# Nanobody mutations against holo-[acyl-carrier-protein] synthase

The target is holo-[acyl-carrier-protein] synthase from Sutterellaceae: MIRGIGCDVVEVSRVADVLGKHGERFVERLLTENERPLYRKRKALGDSHALAFVASRWAVKEAVSKALGTGIAEDVTFQSMEVMHNAKGAPLMLFKDPLKERLMQEGLFVHVSITDEKSVVAAFAVAEQRS

The starting nanobody, numbered sequentially along its chain: QVQLVESGGGVVQPGRSLRLSCAASGSTEDIYVMGWYRQAPGKQRELVASIIIFIGRTNYADSVKGRFTISRDNSKNTMYLQMNSLKPEDTAVYYCYAMDDVPTNKNNPKIYHYWGQGTQVTVSS

Predicted starting complex, target first:
């Protein structure tokens, strides 16, 4: 049963603006400790790669937060969601406690899709209840 | 610590408007989300609107989209909820909400949640 859906669109230029205002503090708020090394690898390749990476993580986490019904609030935080990739390179959502435990207890599974075109990233999320 | 004080609630007729205010005080430098929740009698608390402070991104419940607008005055640490075209189903206690992250080590910031005392909004003829 689908419990919720969410989508979000992030312009890469908006990421540049936020980074200009808040610098490293913004990245620390948005990314988990496991995501930050991935960001640093992209930053080493160039600013455009870093901006695209941040835009994708922002868009996915916002889409997931909407699918879960609260937006970024309560136990749904930028730090409680982590975007990694599976062996096939598709995005894989991981969750941290207390959100992880709540999703398990509610039988909720979250599926995501990310796409980009030039200077825009779009993300979609579906929260599925299996039990 | 952060303290939140709401104001602007009241009794109004359907179709009228109200503007809620939430003043934040204390250690407000790390607040990154503010929002409004509401709870009607016998119902669960629900999110009405939120704003991510450092990026200005807003989110609205479907039931209020197009009628309510959340905004913030950065210079005063004050958040507003403009409520237009009010309906009887908007009757509830409205709570200001804030979330901050406080650096405690470089990899694991602490997340804190703050709630105001609530302000009553009653929409009735």
């Amino acid at each position: 049963m689908i419990r919720g859906i969410g989508c979000d669109v992030v312009e890469v230029s908006r990421v540049a603006d936020v980074l200009g205002k808040h610098g490293e503090r913004f990245v620390e708020r948005l990314l988990t400790e496991n995501e930050r090394p991935l960001y640093r690898k992209r930053k080493a390749l160039g600013d455009s790669h870093a901006l695209a990476f941040v835009a994708s993580r922002w868009a996915v986490k916002e889409a997931v937060s909407k699918a879960l019904g609260t937006g970024i609030a309560e136990d749904v935080t930028f730090q409680s969601m982590e975007v990694m990739h599976n062996a096939k390179g598709a995005p894989l959502m991981l969750f941290k406690d207390p959100l992880k435990e709540r999703l398990m207890q509610e039988g909720l599974f979250v599926h995501v899709s990310i796409t980009d075109e030039k200077s825009v990233v779009a993300a979609f999320a579906v929260a599925e209840q299996r039990s | 610590q952060v303290q939140l004080v709401e104001s602007g609630g009241g009794v109004v007729q359907p179709g009228r408007s109200l503007r809620l205010s939430c003043a934040a005080s204390g250690s407000t430098e790390d607040i990154y989300v503010m929002g409004w929740y509401r709870q009607a009698p016998g119902k669960q608390r629900e999110l009405v609107a939120s704003i991510i402070i450092f990026i200005g991104r807003t989110n609205y419940a479907d039931s209020v989209k197009g009628r309510f607008t959340i905004s913030r005055d950065n210079s005063k640490n004050t958040m507003y909820l403009q409520m237009n075209s009010l309906k009887p189903e908007d009757t509830a206690v409205y709570y200001c909400y804030a979330m901050d992250d406080v650096p405690t080590n470089k990899n694991n910031p602490k997340i804190y949640h703050y709630w105001g005392q609530g302000t009553q909004v009653t929409v009735s003829s």

All structures and outcomes here are computational predictions, not experimental measurements.

## R57S, M99A and N107V

The binder's CDR2 Arg57 formed salt bridges with target Asp8 and Glu62. In CDR3, Met99 rested against target Ile72 and Thr77, while Asn107 grazed target Arg36. Changing all three was predicted to be very damaging, and the starting design remained the reference. No reliable binding mode emerged, so the blame could not be assigned.

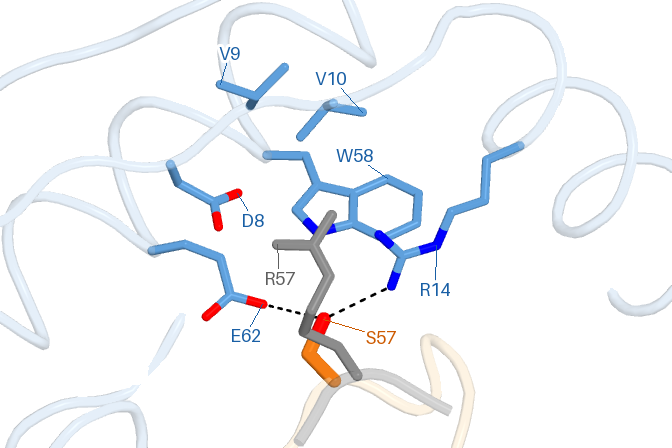
R57S near target Asp8 and Glu62, with the old side chain gray, the new one orange and target residues blue. Here and below, any dashes link polar atoms that lie close in one sampled model; the discussion ignores those that don't recur across predictions.

## Y32S, D101K and N107T

The binder's CDR1 Tyr32 lay against target Arg29 and Phe78, CDR3 Asp101 paired with target Arg25 and Arg29, and Asn107 was peripheral. This mutant underperformed badly in silico. The binder shifted, Ser32 and Thr107 found no lasting partners, and Lys101 merely leaned on Arg29. A positive charge beside arginines was a plausible culprit, though it was not tested alone.

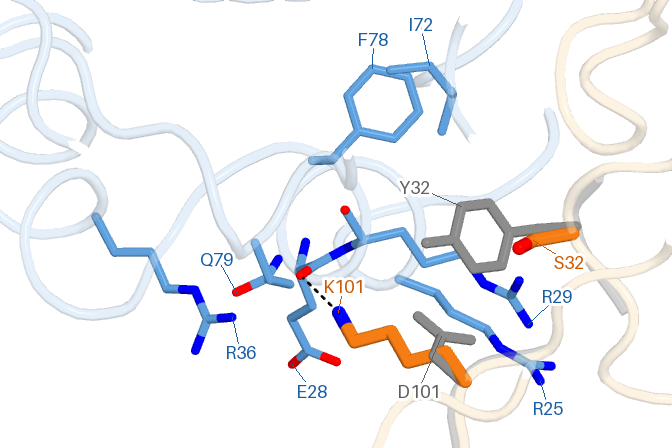
D101K and Y32S near target Arg25, Arg29 and Phe78.

## P103Y

Pro103, in the binder's CDR3, sat against target Arg25. Tyrosine brought a large predicted loss. It only brushed target Arg36, and binder Asp101 lost its backbone hydrogen bond to Arg25. The bulky ring may have been hard to accommodate in this loop.

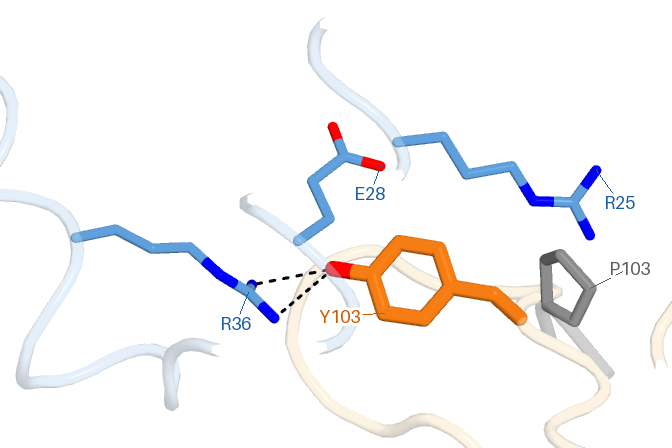
P103Y near target Arg25 and Arg36.

## Y97E

The binder's CDR3 Tyr97 touched target Ala73 and hydrogen-bonded to the backbone of target Glu74. Glutamate was expected to hurt. It made no persistent contact, and the bond from binder Tyr37 to Glu74 also disappeared. A shorter, acidic side chain probably suited this acidic loop poorly.

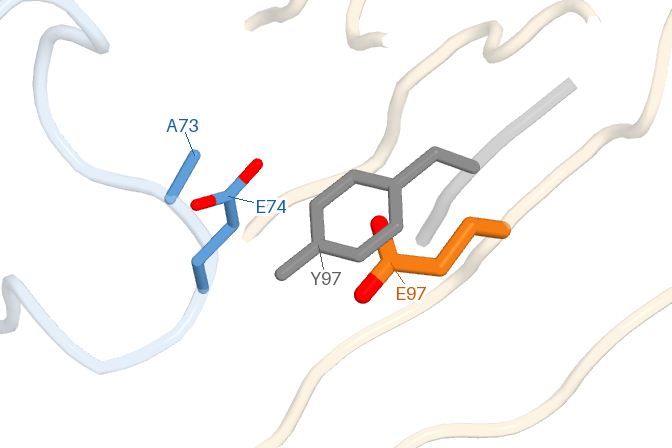
Y97E near target Ala73 and Glu74.

## Y32D

The ring of binder Tyr32 contacted target Arg29 and Phe78. Aspartate was predicted to be advantageous, and this mutant became the reference. The binder repositioned, with both Asp32 and its CDR3 Asp100 forming salt bridges to Arg29, while its Asp101 let go of target Arg25. Charge pairing apparently served Arg29 better than aromatic packing.

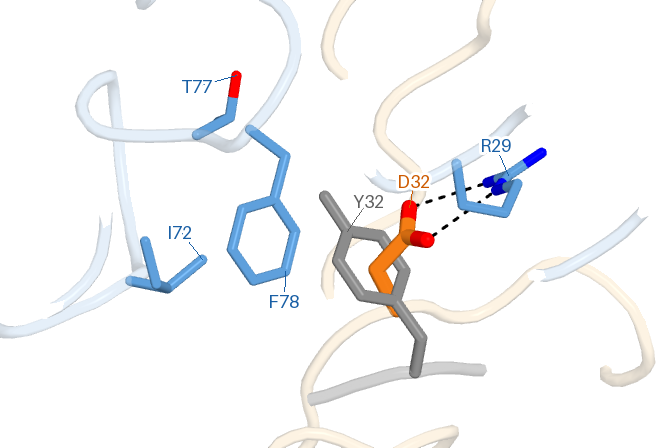
Y32D near target Arg29 and Phe78.

## M99H

Binder Met99 now lay against target Ala73 and Thr77. Histidine was predicted to be severely damaging. The model could not place the binder with confidence, perhaps because a rigid, polar ring could not follow a surface that flexible methionine fitted.

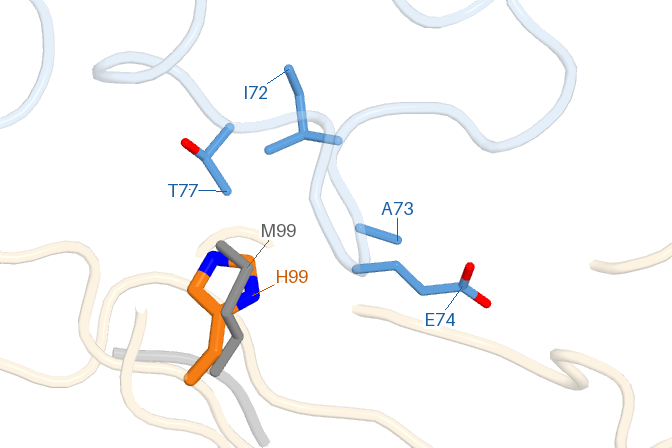
M99H near target Ala73 and Thr77.

## F54M

Phe54, in the binder's CDR2, nestled against target His22, Arg25, Phe26 and Arg29. Methionine gave a predicted gain and was carried into the reference. It kept those contacts and added a backbone hydrogen bond to His22. A flexible hydrophobic chain may have settled more easily against this helical surface.

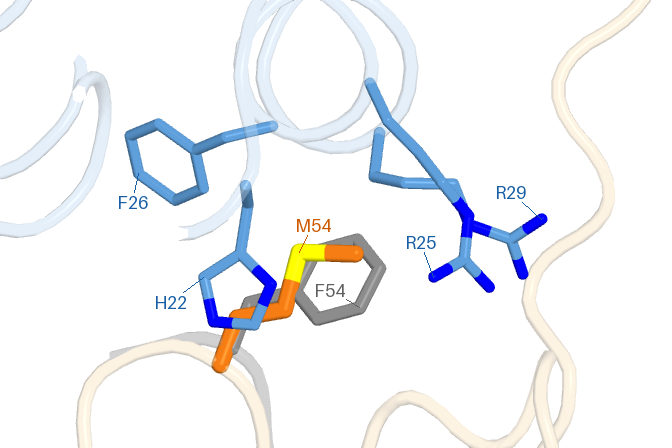
F54M near target His22, Arg25, Phe26 and Arg29.

## M54H, R57I and D100W

Binder Met54 occupied that helical patch, Arg57 paired with target Asp8 and Glu62, and Asp100 paired with target Arg29. The triple mutant fell far below the reference in silico. No credible complex was obtained. Removing charge pairs while making position 54 more polar could explain this, but the effects were inseparable.

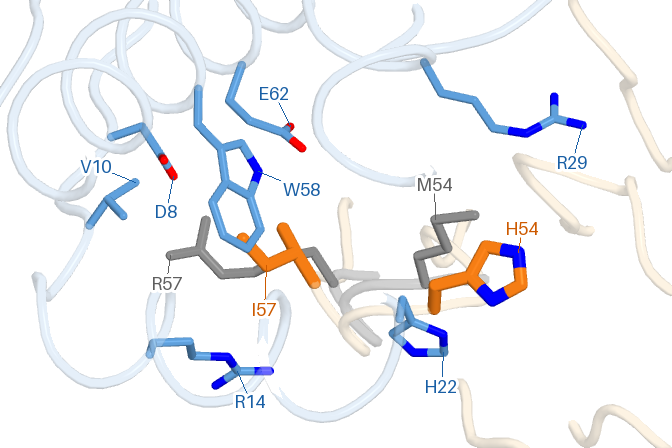
M54H and R57I near target His22, Arg29, Asp8 and Glu62.

## R57S

Besides its salt bridges, binder Arg57 hydrogen-bonded to the backbone of target Val9 and lay against target Trp58. Serine alone was predicted to be tolerated, leaving the reference unchanged. It hydrogen-bonded to target Glu62, and binder Ile55 moved from target Val18 to Phe78. The salt bridges thus seemed dispensable, which pointed toward M99A or N107V in the first mutant, although the background differed.

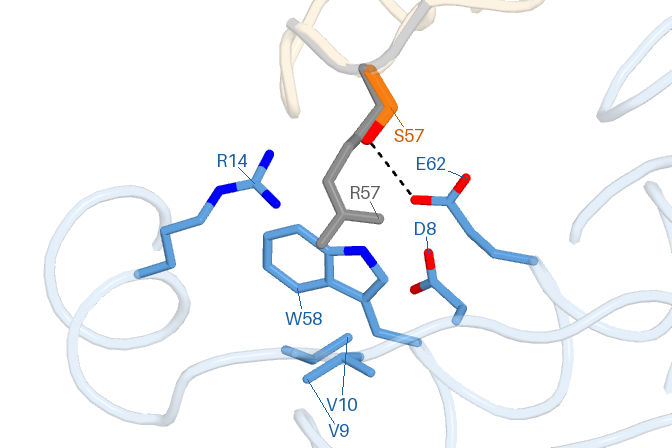
R57S near target Asp8, Val9, Trp58 and Glu62.

## R57S, D101A and N108S

Binder Arg57 still paired with target Asp8 and Glu62. Asp101 hydrogen-bonded to target Arg29, Thr77, Phe78 and Gln79, mostly through backbone atoms on one side or the other, and CDR3 Asn108 skimmed target Lys96 and Asp97. The combination outperformed the reference in silico and replaced it.

Ser57 bonded to Glu62, Ala101 kept the backbone bond to Arg29 and the packing on Thr77, and Ser108 stayed marginal. Binder Asp30 gained a salt bridge to Arg29. Since R57S alone was neutral, the gain probably needed at least one of the other mutations, perhaps by sparing a carboxylate the cost of shedding water.

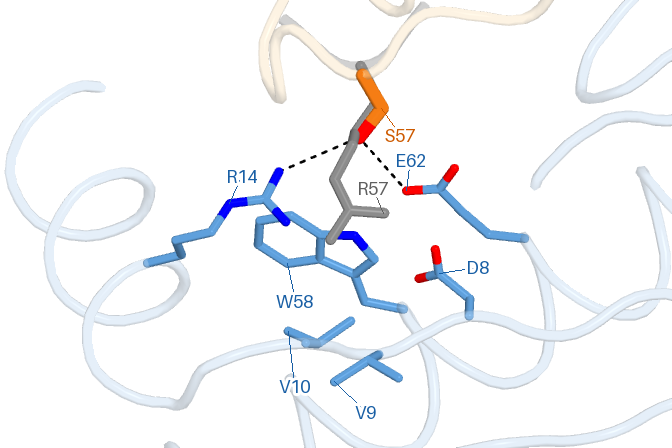
R57S near target Asp8, Trp58 and Glu62.

## I55E

The binder's CDR2 Ile55 sat among target Phe26, Trp58 and Phe78. A predicted loss followed with glutamate. It gained a salt bridge to target Arg14 and a hydrogen bond to Trp58, but left Phe78 and approached target Glu62. Like-charge repulsion and a charge in an aromatic pocket likely outweighed the new bonds.

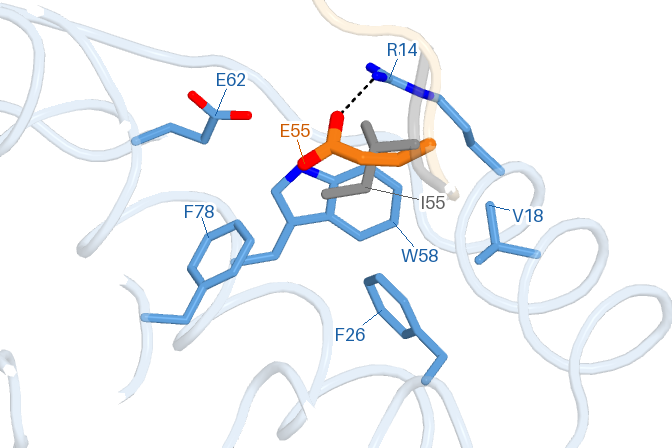
I55E near target Arg14, Phe26, Trp58, Glu62 and Phe78.

## P109V

Pro109, in the binder's CDR3, contacted target Gln79 and Lys96. Valine was predicted to be neutral and was not adopted. It preserved both contacts and added a backbone hydrogen bond with target Asp97. Losses elsewhere, including the salt bridge from binder Asp30 to target Arg29, may have cancelled that benefit.

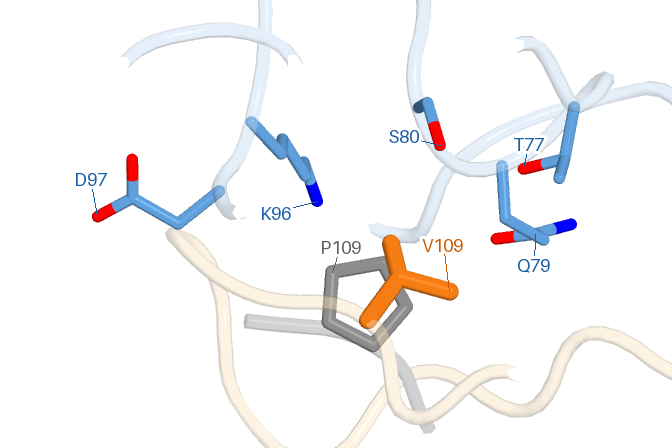
P109V near target Gln79, Lys96 and Asp97.

## D30S, D100S and P103S

Binder Asp30, in CDR1, paired with target Arg25 and Arg29, Asp100 paired with Arg29, and Pro103 touched target Glu28 and Arg29. The three serines were tolerated in silico, and the reference stood. Ser30 and Ser100 hydrogen-bonded to Arg29, while Ser103 bonded to target Gln79 and the Glu33 backbone. With binder Asp32 still present, hydrogen bonds apparently could stand in for the lost salt bridges.

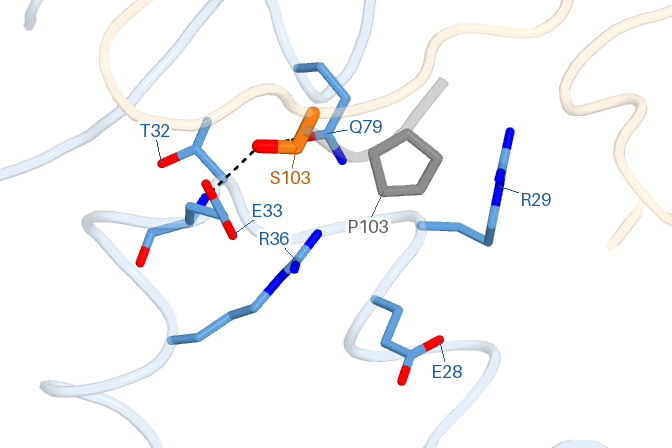
P103S near target Glu28, Arg29, Glu33 and Gln79.

## I55V

Binder Ile55 packed against target Phe26, Trp58 and Phe78. Shortening it to valine was expected neither to help nor to hurt, so isoleucine stayed. Valine traded Phe78 for target Val18 and made a backbone hydrogen bond to target Arg14. The pocket seemed to accept either branched hydrophobic residue.

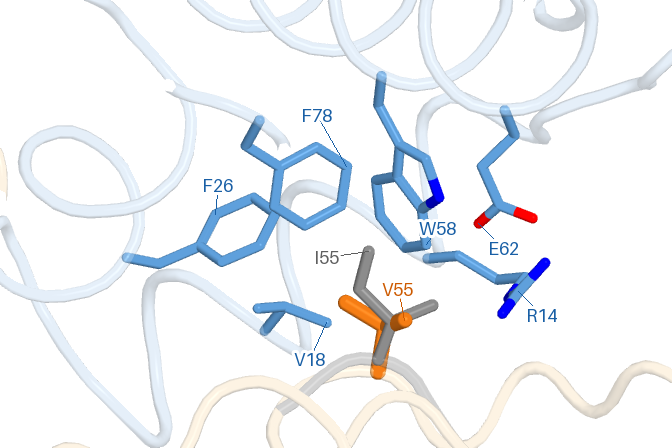
I55V near target Val18, Phe26, Trp58 and Phe78.

## S57R, N107D and P109V

Binder Ser57 bonded to target Glu62, Asn107 grazed target Lys96 and Asp97, and Pro109 rested on target Gln79 and Lys96. This mutant roughly matched the reference in silico and was set aside. Arg57 recovered its salt bridges, and Asp107 and Val109 made backbone bonds with Asp97. Arginine's proximity to target Arg14 may have offset its favorable pairings.

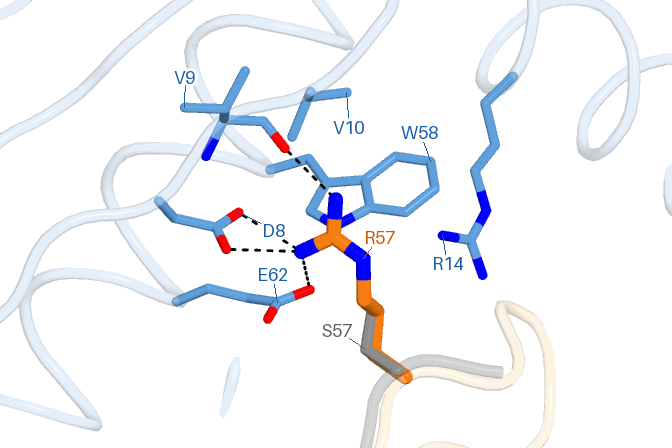
S57R near target Asp8, Arg14 and Glu62.

## T104D

The binder's CDR3 Thr104 lay just within reach of target Glu33 and Gln79. Aspartate made no appreciable predicted difference and was not kept. It came near target Arg36 without forming a salt bridge, consistent with a position on the rim of the interface.

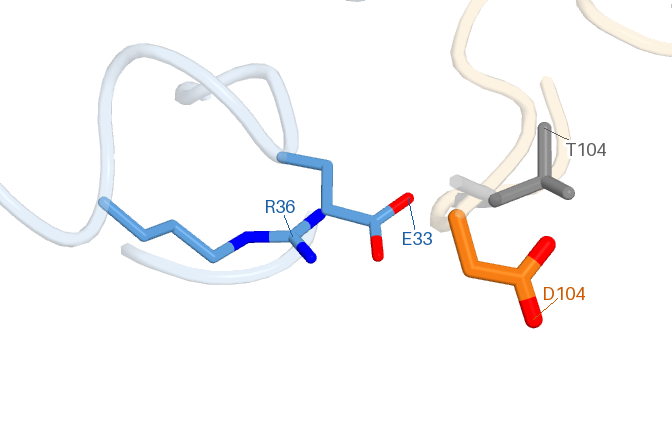
T104D near target Glu33 and Arg36.

## I52F

Ile52, in the binder's CDR2, fitted against target Glu62, Ile72 and Phe78. Phenylalanine was predicted to be damaging. It retained Ile72 and Phe78 but lost Glu62, and binder Ile111 parted from target Pro98. The larger ring may have disturbed the binder's seating.

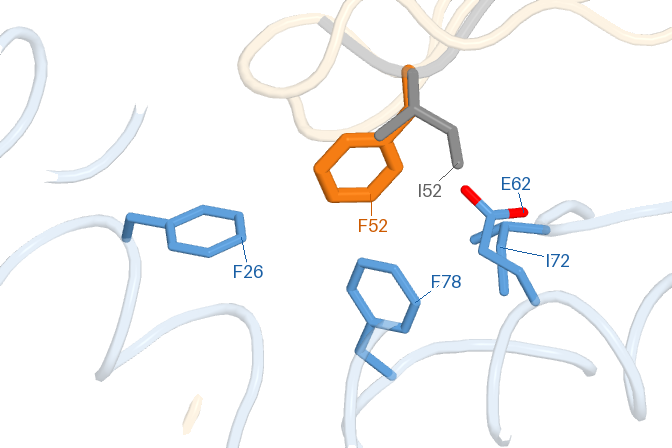
I52F near target Glu62, Ile72 and Phe78.

## The resulting design and the target's preferences

The best design carried Y32D, F54M, R57S, D101A and N108S, and far outperformed the start in silico, with a confidently modelled interface.

Its sequence: QVQLVESGGGVVQPGRSLRLSCAASGSTEDIDVMGWYRQAPGKQRELVASIIIMIGSTNYADSVKGRFTISRDNSKNTMYLQMNSLKPEDTAVYYCYAMDAVPTNKNSPKIYHYWGQGTQVTVSS

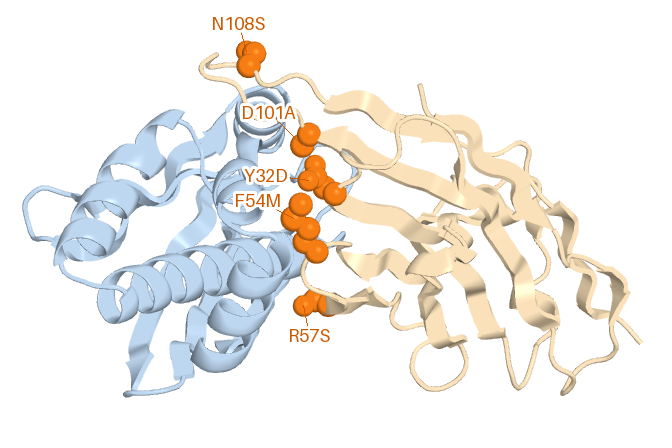
The final complex, with the target pale blue, the binder pale orange and side chains that differ from the start as orange spheres.

The predictions favor acidic or hydrogen-bonding residues facing target Arg25 and Arg29, especially aspartate at binder position 32. Serines at 30 and 100 were tolerated alongside P103S. Alanine at 101 was part of a gain, whereas lysine was part of a large loss.

The target's hydrophobic surface around Phe26, Trp58, Ile72 and Phe78 appears to prefer aliphatic partners: isoleucine at binder position 52, methionine at 54, and isoleucine or valine at 55. Along the target's Ala73 to Thr77 loop, the models favor keeping binder Tyr97 and Met99. Position 57 accepted serine or arginine, and 104 and 109 also allowed some freedom.

The predictions argue against glutamate at binder positions 55 and 97, and against phenylalanine at 52, histidine at 99 and tyrosine at 103. A new salt bridge was not enough when it put a charge in a hydrophobic pocket.